An antibody approaching this face of the MoaD/ThiS family protein from Methanomicrobiaceae had to deal with a great deal of negative charge. Aspartates and glutamates crowded its loops and helices, with a few lysines and hydrophobic side chains among them, and covering a carboxylate is costly unless something replaces the water around it. All structures and outcomes here reflect a prediction model's picture of the interface, and none was measured at the bench.

The target: MVSIEITVFARFKETFGGLRKLEISEDKCRDFSVKDALLKLCSETEGGYEVLFDSDEEILDSVLLMHNKKRISAGDADDIIIQDGDGIVLYPPVSGG

The starting Fv: VH: QVQLKQSDAELVKPGASVKISCKASGYNISKRSMHWVKQKPEQGLDWIGYIHENIDLIKYNEKFKDKVTLTADKSSSTASMHLNSLTSEDSAVYFCKRGGKNTAYWGQGTTLTVSS VL: DILMTQSHKFMSTSVGDRVSITCKASQDVGYMLAWYQQKPGRSPKVLIYSVSSRATGVPDRFTGSGSGTDFTLTISNVQSEDLTDYFCQQSSGNSWTFGVGTKLELK

Numbering runs sequentially along each chain, without an antibody numbering scheme. At the start, CDR-H1 and CDR-H2 made most of the contacts, and this design served as the first running best.

Predicted affinity for the heavy-chain K31N variant fell sharply. Lys31, in CDR-H1, had formed salt bridges with the target's Asp36 and Asp78, whereas the asparagine variant could not be placed with confidence. A shorter, neutral side chain presumably gave up an attraction on which this early interface depended.

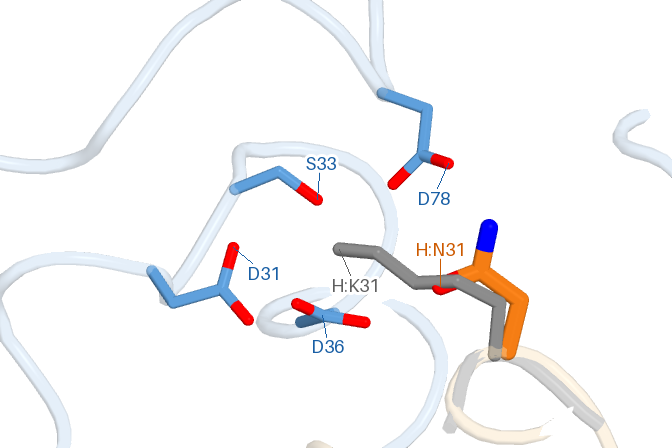
Heavy-chain K31N, laid onto the earlier pose, with the old side chain gray, the new one orange, and target Asp31, Ser33, Asp36 and Asp78 blue. In every panel, a dashed line is a polar contact in that particular model; the text goes by what most predictions agree on, which may be fewer bonds.

Checked in silico, heavy-chain R32I and I55F with light-chain Y49I looked like a major downgrade. Arg32 had paired with target Glu58 and hydrogen-bonded to the Asp56 backbone, though it lay near the like charge of Lys35. Ile55, in CDR-H2, had nestled against target Phe32, Asp36, Leu39 and Lys40, while the light-chain framework's Tyr49 only grazed Ser55. No reliable pose emerged, and the blame could not be divided among the mutations.

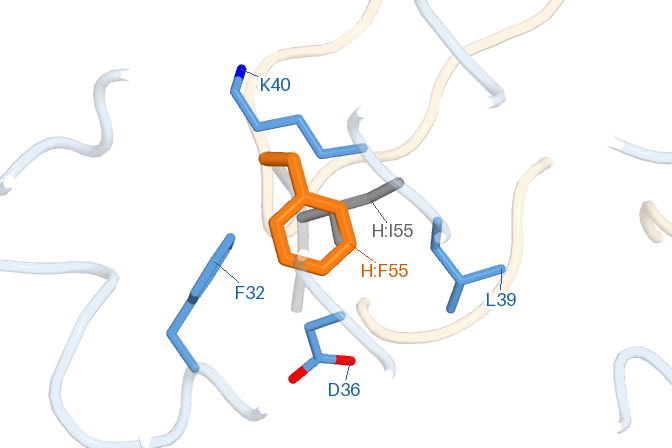
Heavy-chain I55F with target Phe32, Asp36, Leu39 and Lys40.

With heavy-chain N54K, the model forecast a severe loss of binding. Asn54, in CDR-H2, had hydrogen-bonded to the target's Asp31 backbone and to Asp36, against which it also rested. The lysine variant had no dependable pose. A positive charge might seem natural beside aspartates, but a long, flexible chain probably could not reproduce the close fit of the amide.

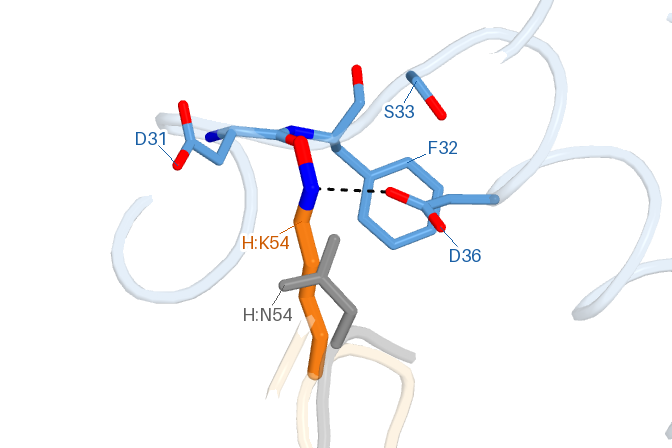
Heavy-chain N54K with target Asp31, Phe32, Ser33 and Asp36.

Heavy-chain R32T, S33K and D56Y against the running best came out roughly tied in predicted binding. Thr32 made no persistent contact, and Lys33 merely brushed target Tyr49 and Glu57, where the serine had hydrogen-bonded to Glu57. In CDR-H2, Tyr56 still lay against target Lys28 but lacked the aspartate's salt bridge. New hydrogen bonds from heavy-chain His35 to Glu57 and from the Lys101 backbone to Glu58 may have compensated. The mutations were not kept.

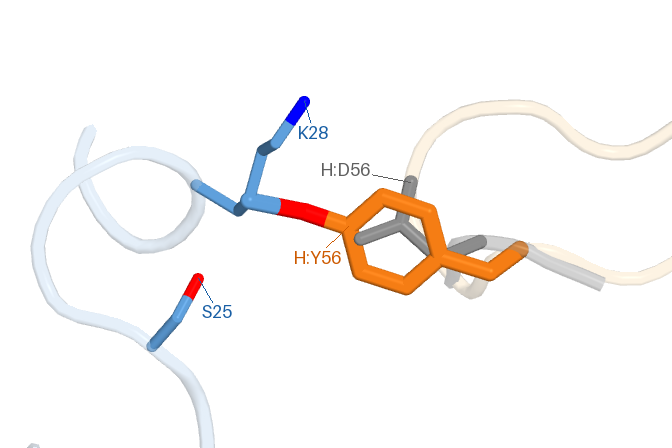
Heavy-chain D56Y with target Ser25 and Lys28.

For this binder, heavy-chain I55P and T103I with light-chain Y49R were predicted to hinder binding badly. Heavy-chain Thr103 and light-chain Tyr49 had been at the margins, near target Asp56 and Ser55 respectively, so the well-packed Ile55 was the natural suspect. Proline offers less reach and constrains the backbone, but with the mutations combined and no trustworthy pose, that remained a guess.

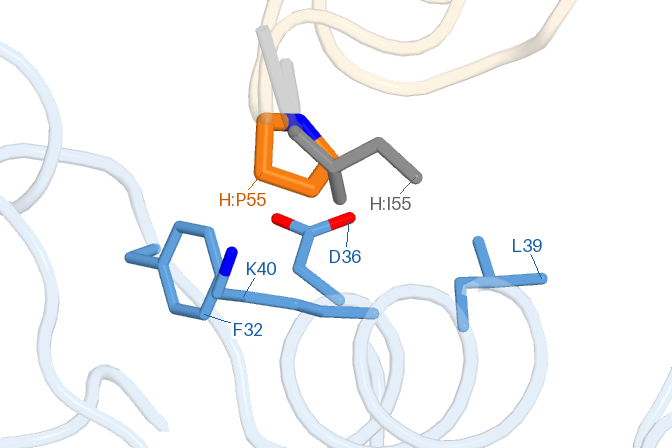
Heavy-chain I55P with target Phe32, Asp36, Leu39 and Lys40.

In the heavy-chain G99H variant, computed recognition of the target improved. Gly99, in CDR-H3, had hardly reached target Glu57, and the histidine now packed against it. The heavy-chain Ile55 backbone also gained a hydrogen bond to Lys40. The imidazole probably filled vacant space with a group polar enough to sit beside a carboxylate. This variant became the running best.

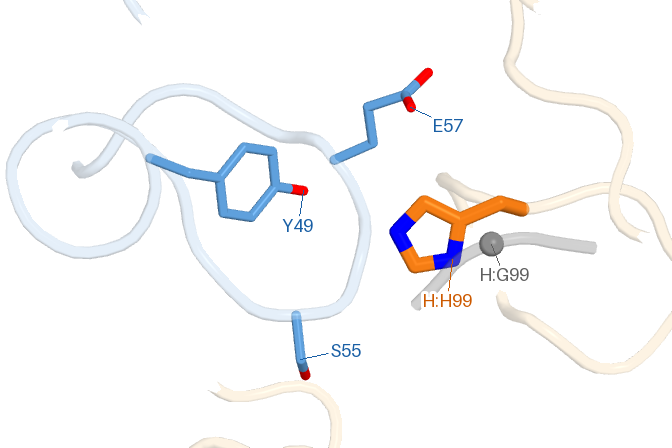
Heavy-chain G99H with target Tyr49, Ser55 and Glu57.

Predicted affinity went down with heavy-chain S33T, D56G and G100W. Thr33 preserved the serine's hydrogen bonds to target Glu57, but Gly56 surrendered the Lys28 salt bridge. Trp100, for all its size, only skimmed target Asp56 and Glu58, hardly more than the glycine had touched. Heavy-chain Arg32 also lost its bond to the Asp56 backbone, and His52 its packing on Leu39. No single mutation could be held responsible.

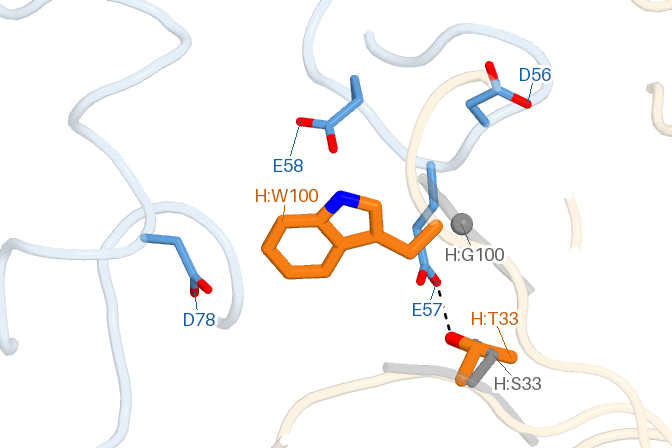
Heavy-chain S33T and G100W with target Asp56, Glu57, Glu58 and Asp78.

In silico, light-chain S50I looked like a wash. Ser50, in CDR-L2, had hydrogen-bonded to target Ser55, while the isoleucine made only glancing contact. That bond apparently counted for little, and the hydrophobic replacement offered no evident gain, so the serine stayed.

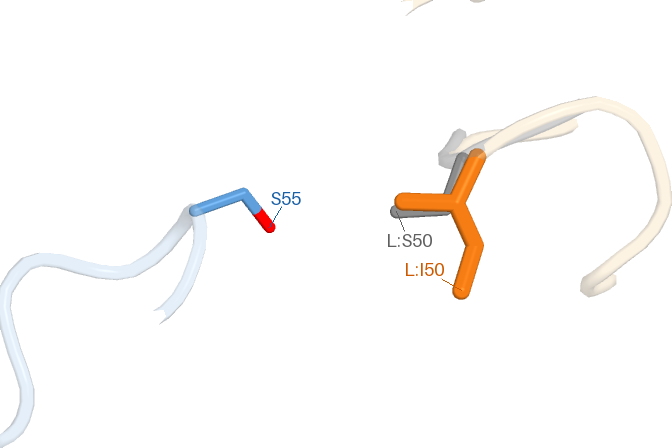
Light-chain S50I with target Ser55, the old binder laid onto the new pose.

On taking up heavy-chain G100L, the binder was expected to lose affinity. Like the glycine, the leucine scarcely touched target Asp56. Heavy-chain His99 gained packing on Asp56 and light-chain Ser92 a hydrogen bond to Glu50, so the contacts did not explain the decline. Perhaps CDR-H3 needed the backbone freedom of glycine here.

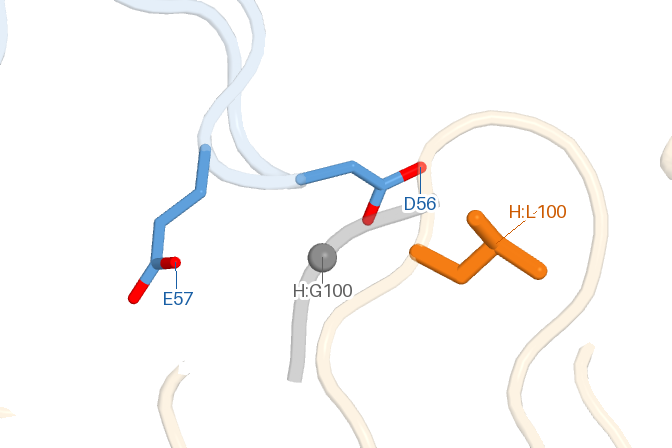
Heavy-chain G100L with target Asp56 and Glu57.

Between heavy-chain I55Y and the running best, the predicted advantage lay overwhelmingly with the running best. The isoleucine had fitted among target Phe32, Asp36, Leu39 and Lys40. The tyrosine kept Leu39, but in a different pose, where it hydrogen-bonded to Lys35 and leaned on Glu57. This mutation stood alone, and together with the phenylalanine and proline variants it suggested that the patch suited a branched aliphatic side chain better than a ring.

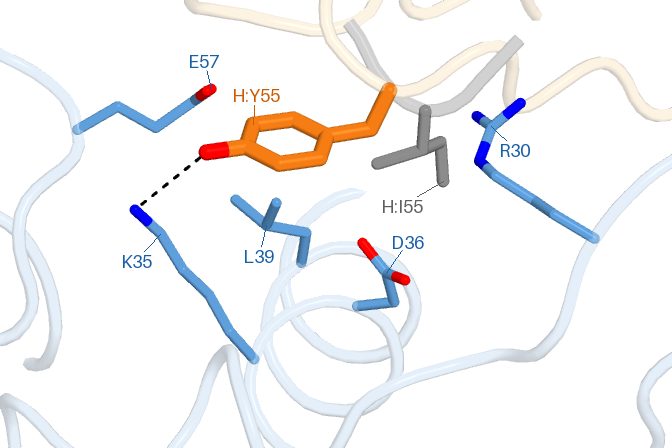
Heavy-chain I55Y with target Arg30, Lys35, Asp36, Leu39 and Glu57, the old binder laid onto the new pose.

Heavy-chain D56N was about neutral for modelled binding. The salt bridge to target Lys28 dwindled to a faint contact, and some hydrogen bonds elsewhere disappeared, while heavy-chain Asn54 gained one to Asp31 and light-chain Tyr31 packed on Leu60. As the D56Y combination had hinted, this ion pair seemed dispensable. The running best nevertheless kept its aspartate.

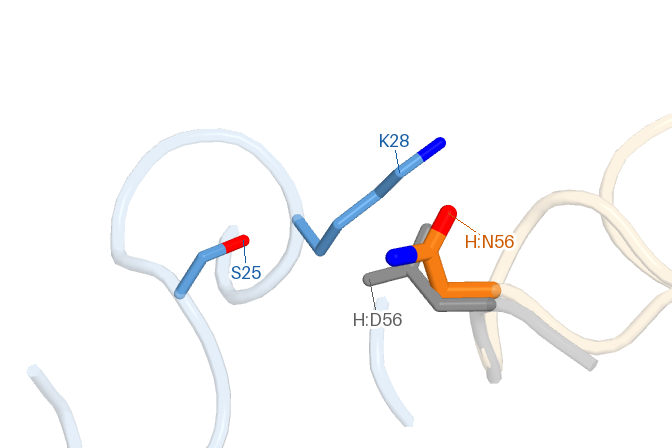
Heavy-chain D56N with target Ser25 and Lys28.

In the light-chain G93N variant, predicted recognition was better than in the running best. Gly93, in CDR-L3, had made no lasting contact. The asparagine hydrogen-bonded to target Glu46 and the Gly47 backbone, and its own backbone bonded to Glu50, as did neighboring light-chain Ser92. A few heavy-chain hydrogen bonds were lost, but a small neutral amide appeared well matched to this acidic edge. The mutation was carried forward.

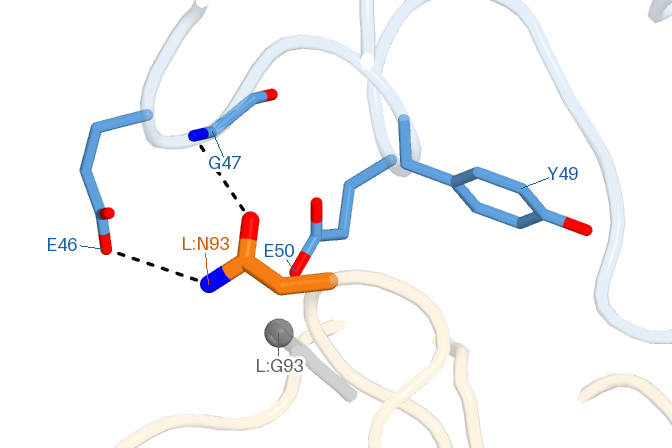
Light-chain G93N with target Glu46, Gly47, Tyr49 and Glu50.

Predicted affinity rose with heavy-chain K31S and N102D plus light-chain Y31H. In CDR-L1, His31 retained the tyrosine's hydrogen bonds to the target Glu50 and Phe53 backbones and its packing on Asp54 and Leu60, and added packing on Glu50. In CDR-H3, Asp102 lost the backbone bond that Asn102 had made to target Asp56, but the Gly100 backbone gained one.

Heavy-chain Ser31 gave up the lysine's salt bridges and just grazed Asp36. However, heavy-chain Arg32 switched from Glu58 to Asp78, and Asn28 bonded to target Asp31. That rearrangement, or the contacts gained since the start, may explain why the lysine could go now when K31N had been so costly. The set entered the running best, with no mutation individually credited.

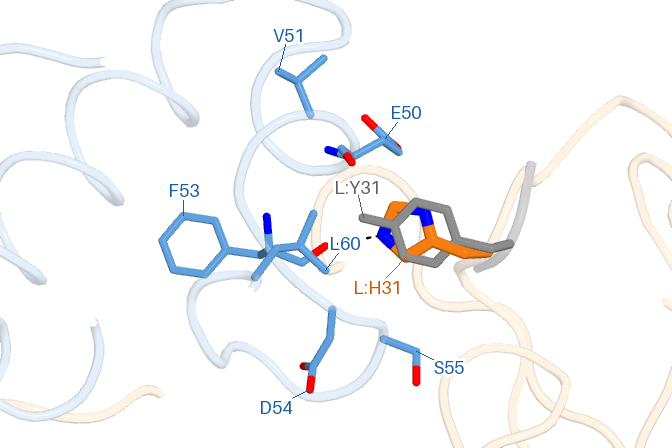
Light-chain Y31H with target Glu50, Val51, Phe53, Asp54, Ser55 and Leu60.

Tested computationally, heavy-chain G100K looked like a downgrade. The glycine's backbone bond to target Asp56 vanished, and the lysine only brushed Asp56 and Glu58. Next door, heavy-chain Lys101 lost its salt bridges to Asp54 and Asp56. Since tryptophan and leucine had also appeared in poorer variants, the likeliest reading was that a side chain here disturbed the loop, whatever its charge.

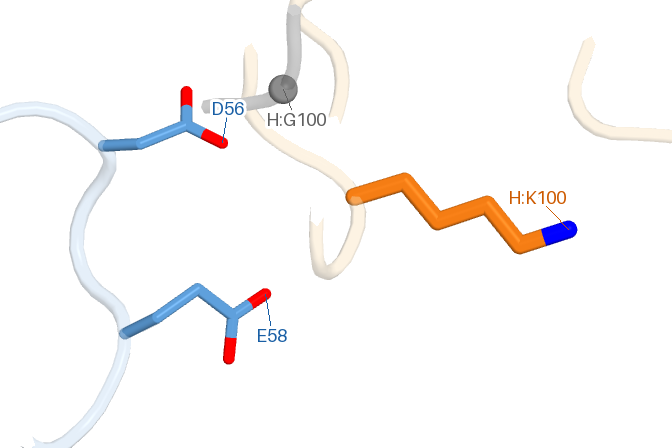
Heavy-chain G100K with target Asp56 and Glu58.

With heavy-chain N54Y and light-chain Y49Q and N94F, the expected result was essentially no change in binding. Tyr54 exchanged the asparagine's hydrogen bonds for packing on target Lys28, Asp31 and Phe32. In CDR-L3, Phe94 likewise traded hydrogen bonds to target Tyr49 and Glu57 for a broader seat on Leu39, Cys42, Ser43 and Tyr49. Light-chain Gln49 remained peripheral, and heavy-chain Lys101 lost its Asp54 salt bridge. Aromatic packing may have offset the polar losses, in a way lysine at heavy-chain position 54 apparently could not. The variant was not adopted.

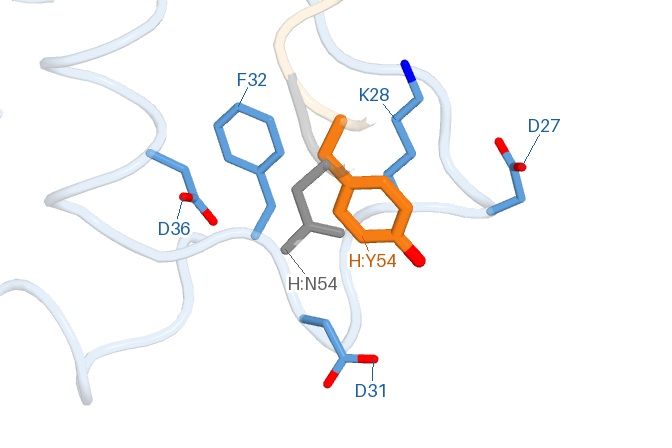
Heavy-chain N54Y with target Asp27, Lys28, Asp31, Phe32 and Asp36.

The best design overall therefore carried heavy-chain K31S, G99H and N102D with light-chain Y31H and G93N. Its predicted binding far exceeded that of the start, and its interface was modelled confidently.

Its sequence: VH: QVQLKQSDAELVKPGASVKISCKASGYNISSRSMHWVKQKPEQGLDWIGYIHENIDLIKYNEKFKDKVTLTADKSSSTASMHLNSLTSEDSAVYFCKRHGKDTAYWGQGTTLTVSS VL: DILMTQSHKFMSTSVGDRVSITCKASQDVGHMLAWYQQKPGRSPKVLIYSVSSRATGVPDRFTGSGSGTDFTLTISNVQSEDLTDYFCQQSSNNSWTFGVGTKLELK

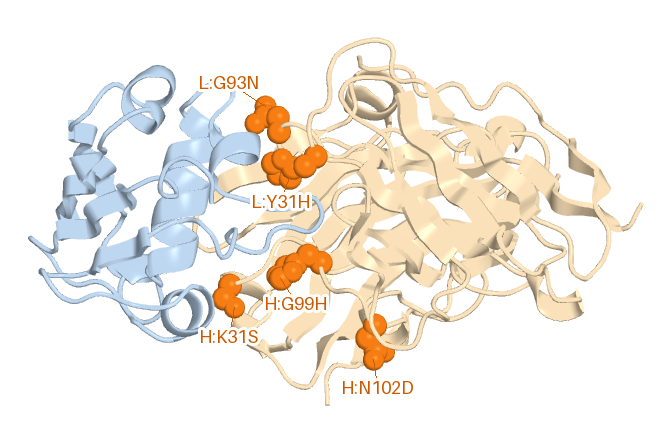
The final complex, with the target pale blue, the binder pale orange, and side chains that differ from the start as orange spheres.

For this target, the predictions favored a branched hydrophobic residue, heavy-chain Ile55, on the patch around Phe32 and Leu39, with heavy-chain Asn54 bonding to Asp31 and Asp36 beside it. Along the acidic stretch from Glu50 to Glu58, they favored compact polar partners: His99 in the heavy chain, and Asn93 and, as part of a set, His31 in the light chain. Heavy-chain Gly100 was best left without a side chain, next to Lys101 and its salt bridges to Asp54 and Asp56. The preferred designs also kept a CDR-H1 cation, Lys31 or Arg32, paired with target Asp78, whereas the Lys28 salt bridge and light-chain Ser50 looked negotiable. What the predictions discouraged was a ring at heavy-chain position 55, bulk at 100, and lysine at 54 or 100, where nearby acids were not enough to make a positive charge useful.